# Nanobody mutations against an S4 domain protein

The target is an RNA-binding S4 domain-containing protein from the Terrabacteria group.

Target sequence: MGTETATIRLDQFLKWMGAAQTGGEAKLYIQDGQVEVSGMVETRRGRQLREGDRVNFAGQVFLVPPLPH

Starting nanobody, numbered sequentially: QVQLQESGGGLVQAGGSLRLSCAASGRISSNDIMGWFRQAPGKEREFVAAIFWSSGVTNYADSVKGRFTISRDNAKNTVYLQMNSLKPEDTAVYYCAAASLTQVGPSEDYWGQGTQVTVSS

Co-folded model of the target and the binder:
């Protein structure tokens, strides 16, 4: 059990990074397999992301910034 | 509960500037992410700008990059949106939003009631 830090859901992250306009739009992209997390396709909209995770979508890489712990 | 109160909206001529403010109150142990969304008549609500509180990382919609600046005042638990070079297309109700993140369980999003921005030609 490592040090705990806050996480952000993949659908929230796409919204707050401006990659999707709504959670529902983010859901569609994710469930269609258009989003990768750290090199692996992720289809779960609720995938929890931590600082340093890399999200690939639409040819762009979004780095998860430091989050509170 | 977090409560968000927007202010600073109004009528402005194209090319003008406005500054929106959003004050957070209630049980905020941290404002992990705060930002702005907007909704124009007949359109879906869209992302405008966000700031990750602890890191200071900011993000902007492509349509506002270079014109809008999001900032924060930690002492007042307040986020600002400085809107410059306003265009009629920026006319919308602007909503302040915030998220509190958790290490387990679902996070919660909080929304203000909105403030009208109208940009006339």
């Amino acid at each position: 059990m490592g040090t705990e830090t806050a996480t952000i859901r993949l659908d929230q992250f796409l919204k707050w990074m401006g990659a999707a306009q709504t959670g529902g739009e983010a859901k569609l992209y994710i469930q269609d397999g258009q989003v990768e997390v750290s090199g692996m396709v992720e289809t779960r909209r609720g995938r929890q992301l931590r600082e340093g995770d890399r999200v690939n979508f639409a040819g762009q890489v979004f780095l998860v910034p430091p989050l509170p712990h | 509960q977090v409560q968000l109160q927007e202010s600073g909206g109004g009528l402005v001529q194209a090319g003008g500037s406005l500054r929106l403010s959003c004050a957070a109150s209630g049980r905020i142990s941290s404002n992990d992410i705060m930002g702005w969304f907007r909704q124009a008549p007949g359109k879906e609500r869209e992302f405008v700008a966000a700031i990750f509180w602890s890191s200071g990382v900011t993000n902007y919609a492509d349509s506002v990059k270079g014109r809008f600046t999001i900032s924060r005042d930690n002492a007042k638990n307040t986020v600002y949106l400085q809107m410059n070079s306003l265009k009629p297309e920026d006319t919308a109700v602007y909503y302040c939003a915030a998220a509190s993140l958790t290490q387990v369980g679902p996070s919660e999003d909080y929304w203000g009631q909105g403030t009208q921005v109208t940009v006339s030609s």

All structures and binding effects here were computed, not measured in a laboratory.

## Around the target's Trp16 and Pro66

With isoleucine 33 to methionine and leucine 101 to valine, the binder was predicted to hold the target far less firmly. In the parent, the best design so far, Ile33 lay against the target's Trp16 and Leu101 against its Ile8. The candidate could not be placed reliably, perhaps because reshaping these side chains spoiled a hydrophobic fit.

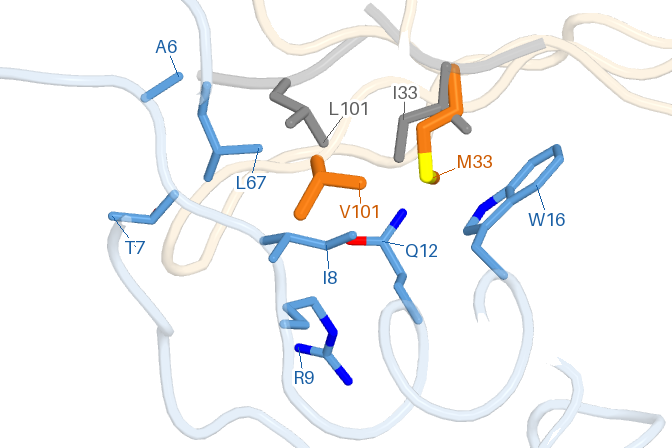
Leucine 101 to valine and isoleucine 33 to methionine on the parent's pose, near target Ile8 and Trp16, with old side chains gray, new ones orange and target residues blue. Here and below, any dashes link polar atoms that lie close in one sampled model; the text goes by what most predictions agree on, which may be fewer bonds.

Predicted affinity fell steeply following serine 55 to valine and serine 107 to leucine. Ser55 had rested on the target's Pro66, and Ser107 had hydrogen-bonded to its Gln12. Both replacements lack a hydroxyl, but with no dependable pose, neither could be singled out.

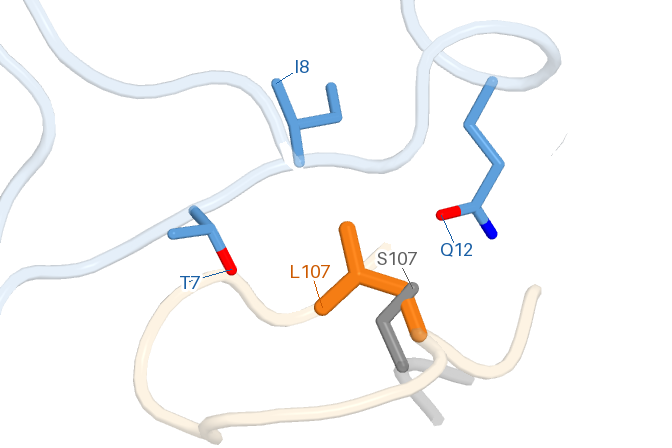
Serine 107 to leucine, near target Thr7, Ile8 and Gln12.

Changing phenylalanine 52 to isoleucine and alanine 97 to isoleucine left the parent much the better predicted binder. Phe52 had spanned the target's Phe13, Met17, Pro65 and Leu67, while Ala97 met its Trp16. The new pose was uncertain; lost aromatic surface and crowding were both plausible causes.

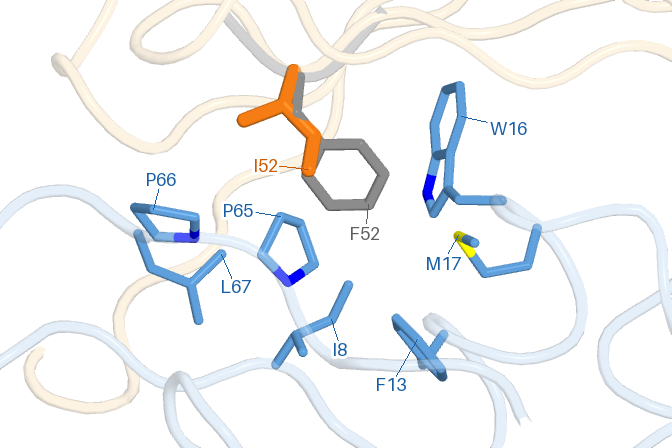
Phenylalanine 52 to isoleucine on the parent's pose, near target Phe13, Met17, Pro65 and Leu67.

For glycine 35 to glutamate with serine 55 to arginine, the computed outcome was strongly negative. Gly35 had only grazed the target's Trp16, and Ser55 had adjoined its Pro66. Long charged side chains may have suited these nonpolar neighbours poorly, though no reliable pose emerged.

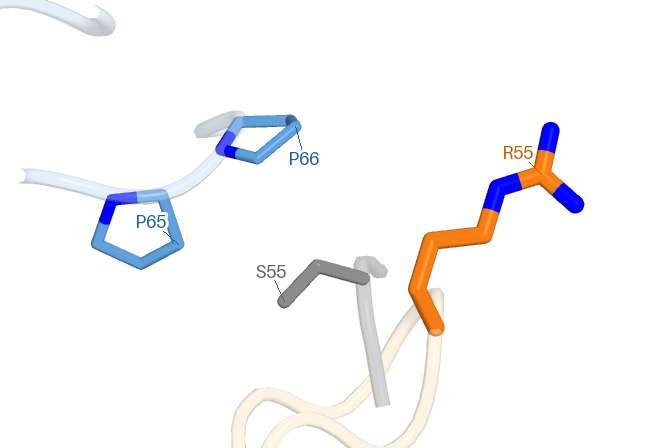
Serine 55 to arginine on the parent's pose, near target Pro65 and Pro66.

With alanine 98 to threonine, the binder's predicted hold loosened. Ala98 had made only marginal contact with the target's Trp16, and the candidate's placement was uncertain, so the contacts did not explain the loss.

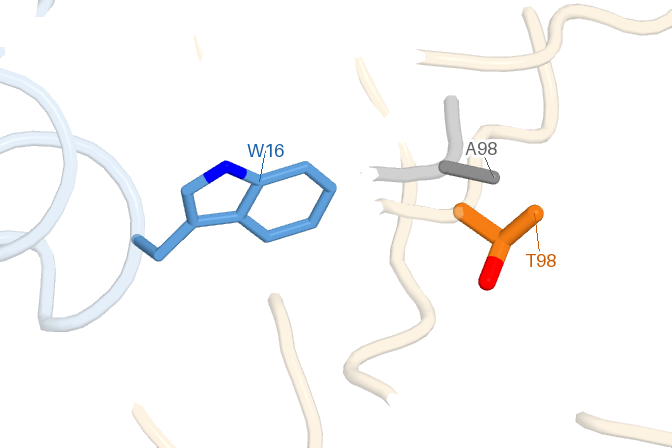
Alanine 98 to threonine, near target Trp16.

Carrying alanine 50 to phenylalanine and serine 54 to phenylalanine, the binder gripped far less firmly in the prediction. Ala50 had sat against the target's Trp16, whereas Ser54 merely brushed its Pro66, Leu67 and Pro68. A ring at 50 may have crowded the tryptophan, but no trustworthy pose confirmed this.

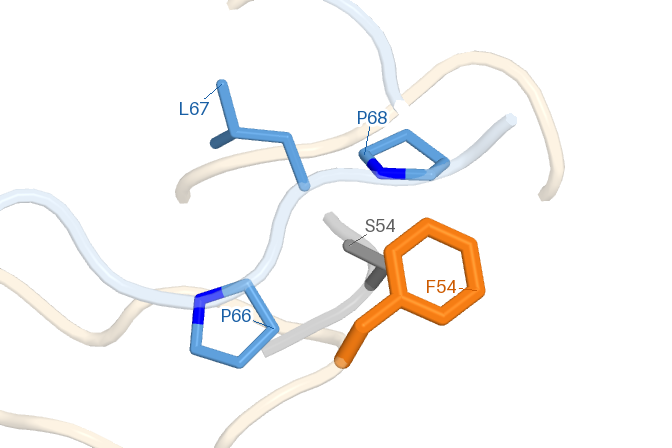
Serine 54 to phenylalanine, near target Pro66, Leu67 and Pro68.

Expected affinity dropped sharply following serine 55 to lysine alone. The pose was again unresolved. Together with the valine and arginine candidates, this suggested that the spot beside the target's Pro66 suited a small residue.

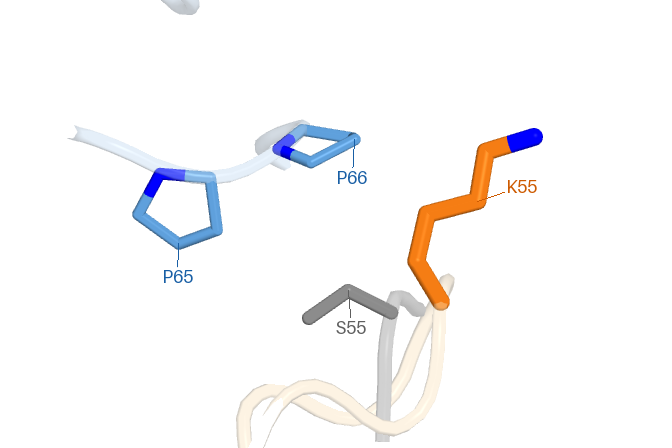
Serine 55 to lysine, near target Pro65 and Pro66.

Alanine 97 to isoleucine, now on its own, left the parent far ahead in predicted binding. No convincing pose formed, probably because the branched side chain needed more room than alanine beside the target's Trp16. This mutation could have accounted for the earlier loss when it accompanied Ile52.

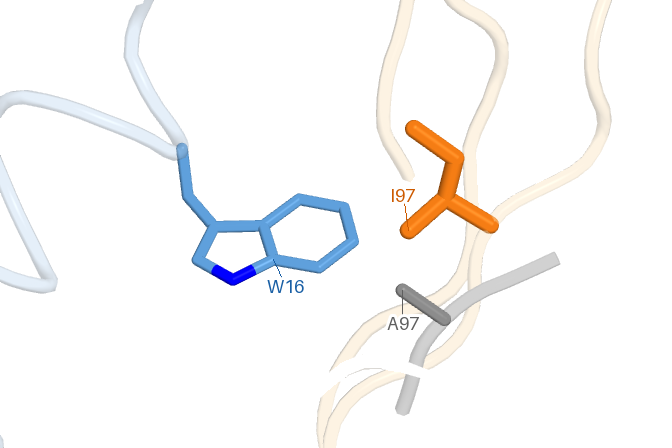
Alanine 97 to isoleucine, near target Trp16.

Alanine 98 to leucine with threonine 102 to glycine was computed to be very unfavorable. Ala98 had lightly touched the target's Trp16, and Thr102 its Ala6 and Thr7. The pose was unreliable, but added bulk at 98 or a floppier CDR3 loop might have disturbed the binder's shape.

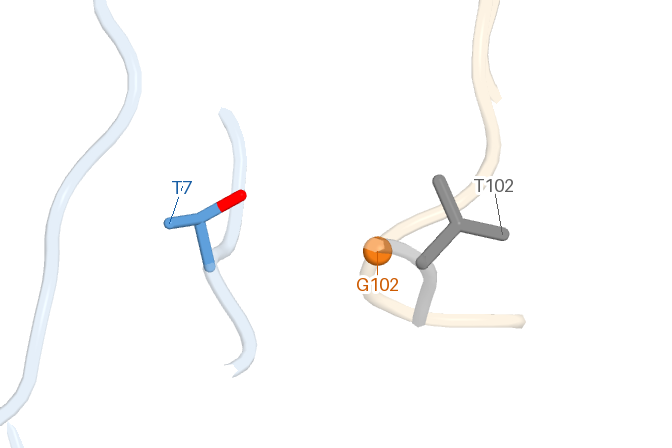
Threonine 102 to glycine, near target Thr7.

With isoleucine 33 to arginine and glycine 35 to arginine, the modelled hold slackened greatly. Both positions had bordered the target's Trp16, and the candidate found no credible placement. The arginines may have overfilled that space, with their charge also unwelcome near the target's Lys15.

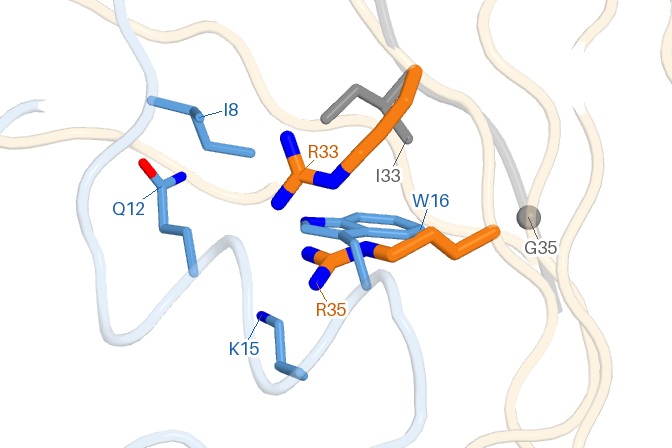
Isoleucine 33 to arginine and glycine 35 to arginine on the parent's pose, near target Lys15 and Trp16.

## The polar patch at the target's Gln12 and Lys15

With threonine 102 to methionine and aspartate 109 to glutamine, the binder was expected to hold far less firmly. Asp109 had formed a hydrogen bond with the target's Gln12 and a salt bridge with its Lys15. Neutral glutamine cannot form that bridge, a likelier cause than changing the lightly engaged Thr102, although the pose was uncertain.

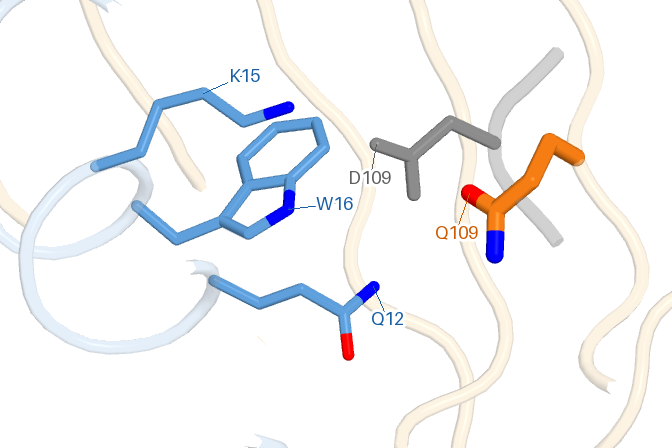
Aspartate 109 to glutamine on the parent's pose, near target Gln12, Lys15 and Trp16.

Predicted affinity rose following aspartate 109 to glutamate. Glu109 kept the hydrogen bond to the target's Gln12 and the salt bridge to its Lys15, and added a hydrogen bond to its Trp16. One more methylene apparently extended the carboxylate's reach without sacrificing charge. This candidate became the parent.

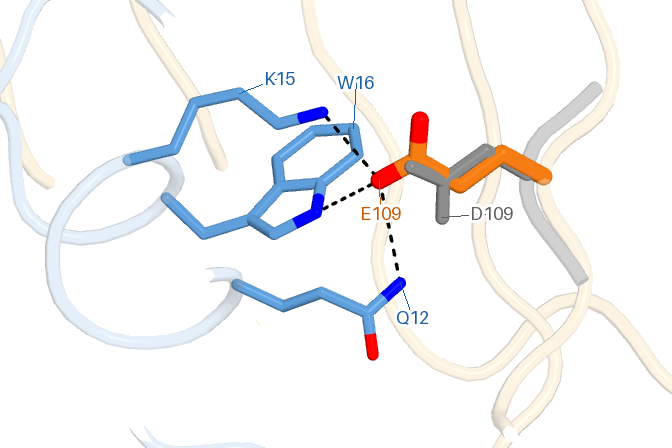
Aspartate 109 to glutamate, near target Gln12, Lys15 and Trp16.

## The target's terminal loops and the helix between them

With serine 54 to tyrosine and threonine 102 to arginine, the candidate outperformed the parent in predicted binding. Where serine had skimmed the target's Pro66, Leu67 and Pro68, Tyr54 settled against them and hydrogen-bonded to its His69. Arg102 retained the backbone hydrogen bonds to the target's Thr7 that threonine made in the current parent. Aromatic rings pair well with prolines, so tyrosine seemed the likelier contributor, though it was not tested alone. Both mutations were carried forward.

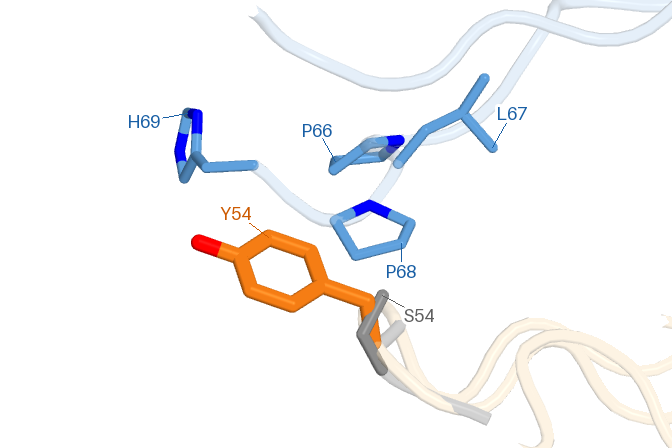
Serine 54 to tyrosine, near target Pro66, Leu67, Pro68 and His69.

For alanine 50 to valine with serine 107 to arginine, the computed outcome was essentially flat. Val50 still met the target's Trp16, but Arg107 gave up serine's hydrogen bonds to its Gln12. Elsewhere, the binder's Phe37 lost contact with the target's Lys15, while the binder's Asn59 gained a hydrogen bond to the target's Met17 backbone and its Ala97 gained contact with Trp16. These shifts may have cancelled out, and the parent was retained.

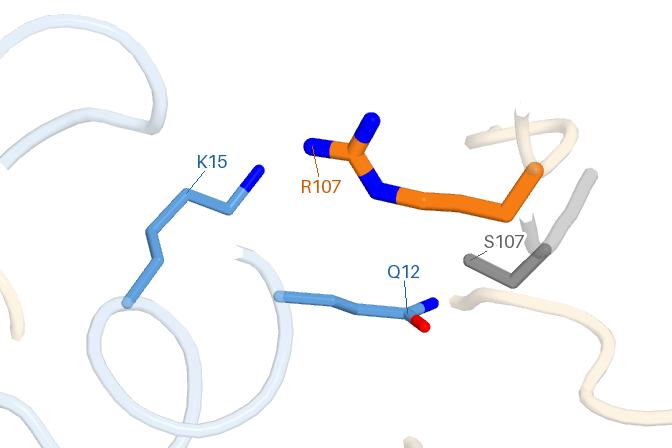
Serine 107 to arginine, near target Gln12 and Lys15.

With phenylalanine 52 to tryptophan and glutamine 103 to arginine, the predicted hold tightened. Trp52 kept phenylalanine's partners and also reached the target's Ile8, suggesting that the larger ring filled this hydrophobic patch better. Arg103 lost glutamine's hydrogen bond to the target's Glu4 backbone but stayed against that acidic residue and kept its own backbone bond to Thr7. The binder's Ala97 and Leu101 gained contact with the target's Trp16 and Ala6, respectively, while its Asp32 left Pro68. The pair, never tested apart, entered the parent.

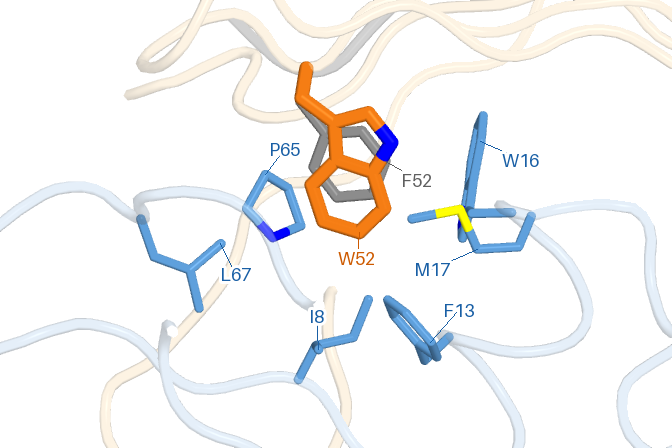
Phenylalanine 52 to tryptophan, near target Ile8, Phe13, Met17, Pro65 and Leu67.

With alanine 50 to proline and tyrosine 54 to phenylalanine, the binder held less firmly in the model. Both positions kept their partners, but the binder's Asn59 lost contact with the target's Met17. Proline may have strained the binder's strand, or the tyrosine hydroxyl may have mattered, although its His69 bond was already absent from this parent.

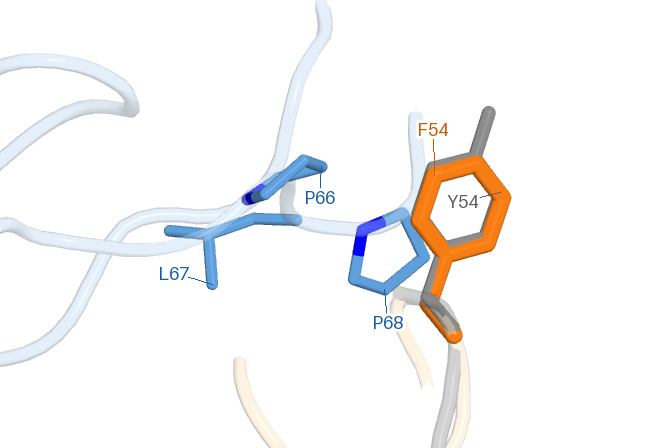
Tyrosine 54 to phenylalanine, near target Pro66, Leu67 and Pro68.

Computed affinity plunged following arginine 103 to glutamate and glutamate 109 to arginine. The parent had Arg103 beside the target's Glu4 and Glu109 bridged to its Lys15. No reliable pose remained, plausibly because both reversals brought like charges together.

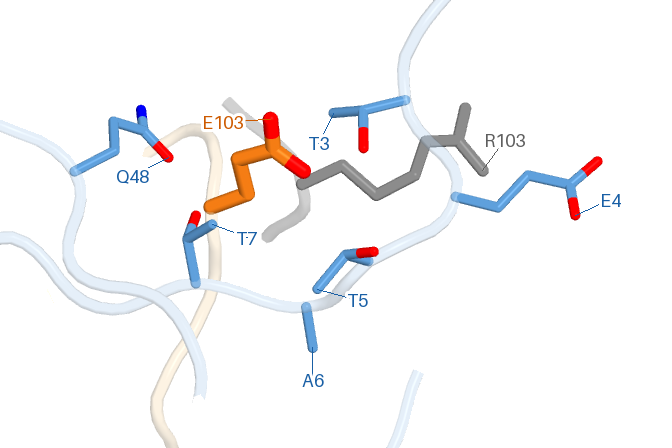
Arginine 103 to glutamate, near target Glu4 and Thr7.

## The whole interface

The best design carried Trp52, Tyr54, Arg102, Arg103 and Glu109. It had a confidently modelled interface and was predicted to bind far better than the starting nanobody.

Final sequence: QVQLQESGGGLVQAGGSLRLSCAASGRISSNDIMGWFRQAPGKEREFVAAIWWYSGVTNYADSVKGRFTISRDNAKNTVYLQMNSLKPEDTAVYYCAAASLRRVGPSEEYWGQGTQVTVSS

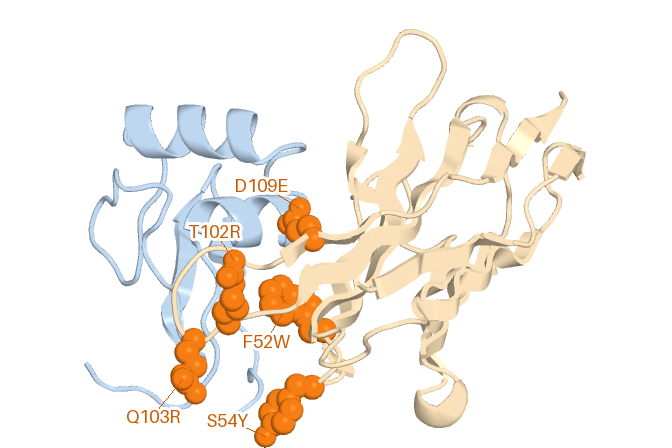
The final complex, with the target pale blue, the binder pale orange and the mutated side chains as orange spheres.

The predictions favored enclosing the target's Trp16 with the binder's Ile33, Phe37 and Phe47 and small residues at 50, 97 and 99. They favored large aromatics in CDR2: tryptophan at 52 for the patch around the target's Phe13 and Met17, and tyrosine at 54 along its Pro66 to Pro68. In CDR3, they favored glutamate at 109 for the target's Gln12, Lys15 and Trp16, with Leu101 on its Ile8 and Ser107 bonding to Gln12. Arginines suited 102 and 103, though the hydrogen bonds to the target's Thr7 came from their backbones.

The predictions argued against enlarging the binder's Ser55, Ala97 or Ala98. From paired mutations, and so less certainly, they also disfavored charge at 33 or 35, phenylalanine or proline at 50, and losing the negative charge at 109.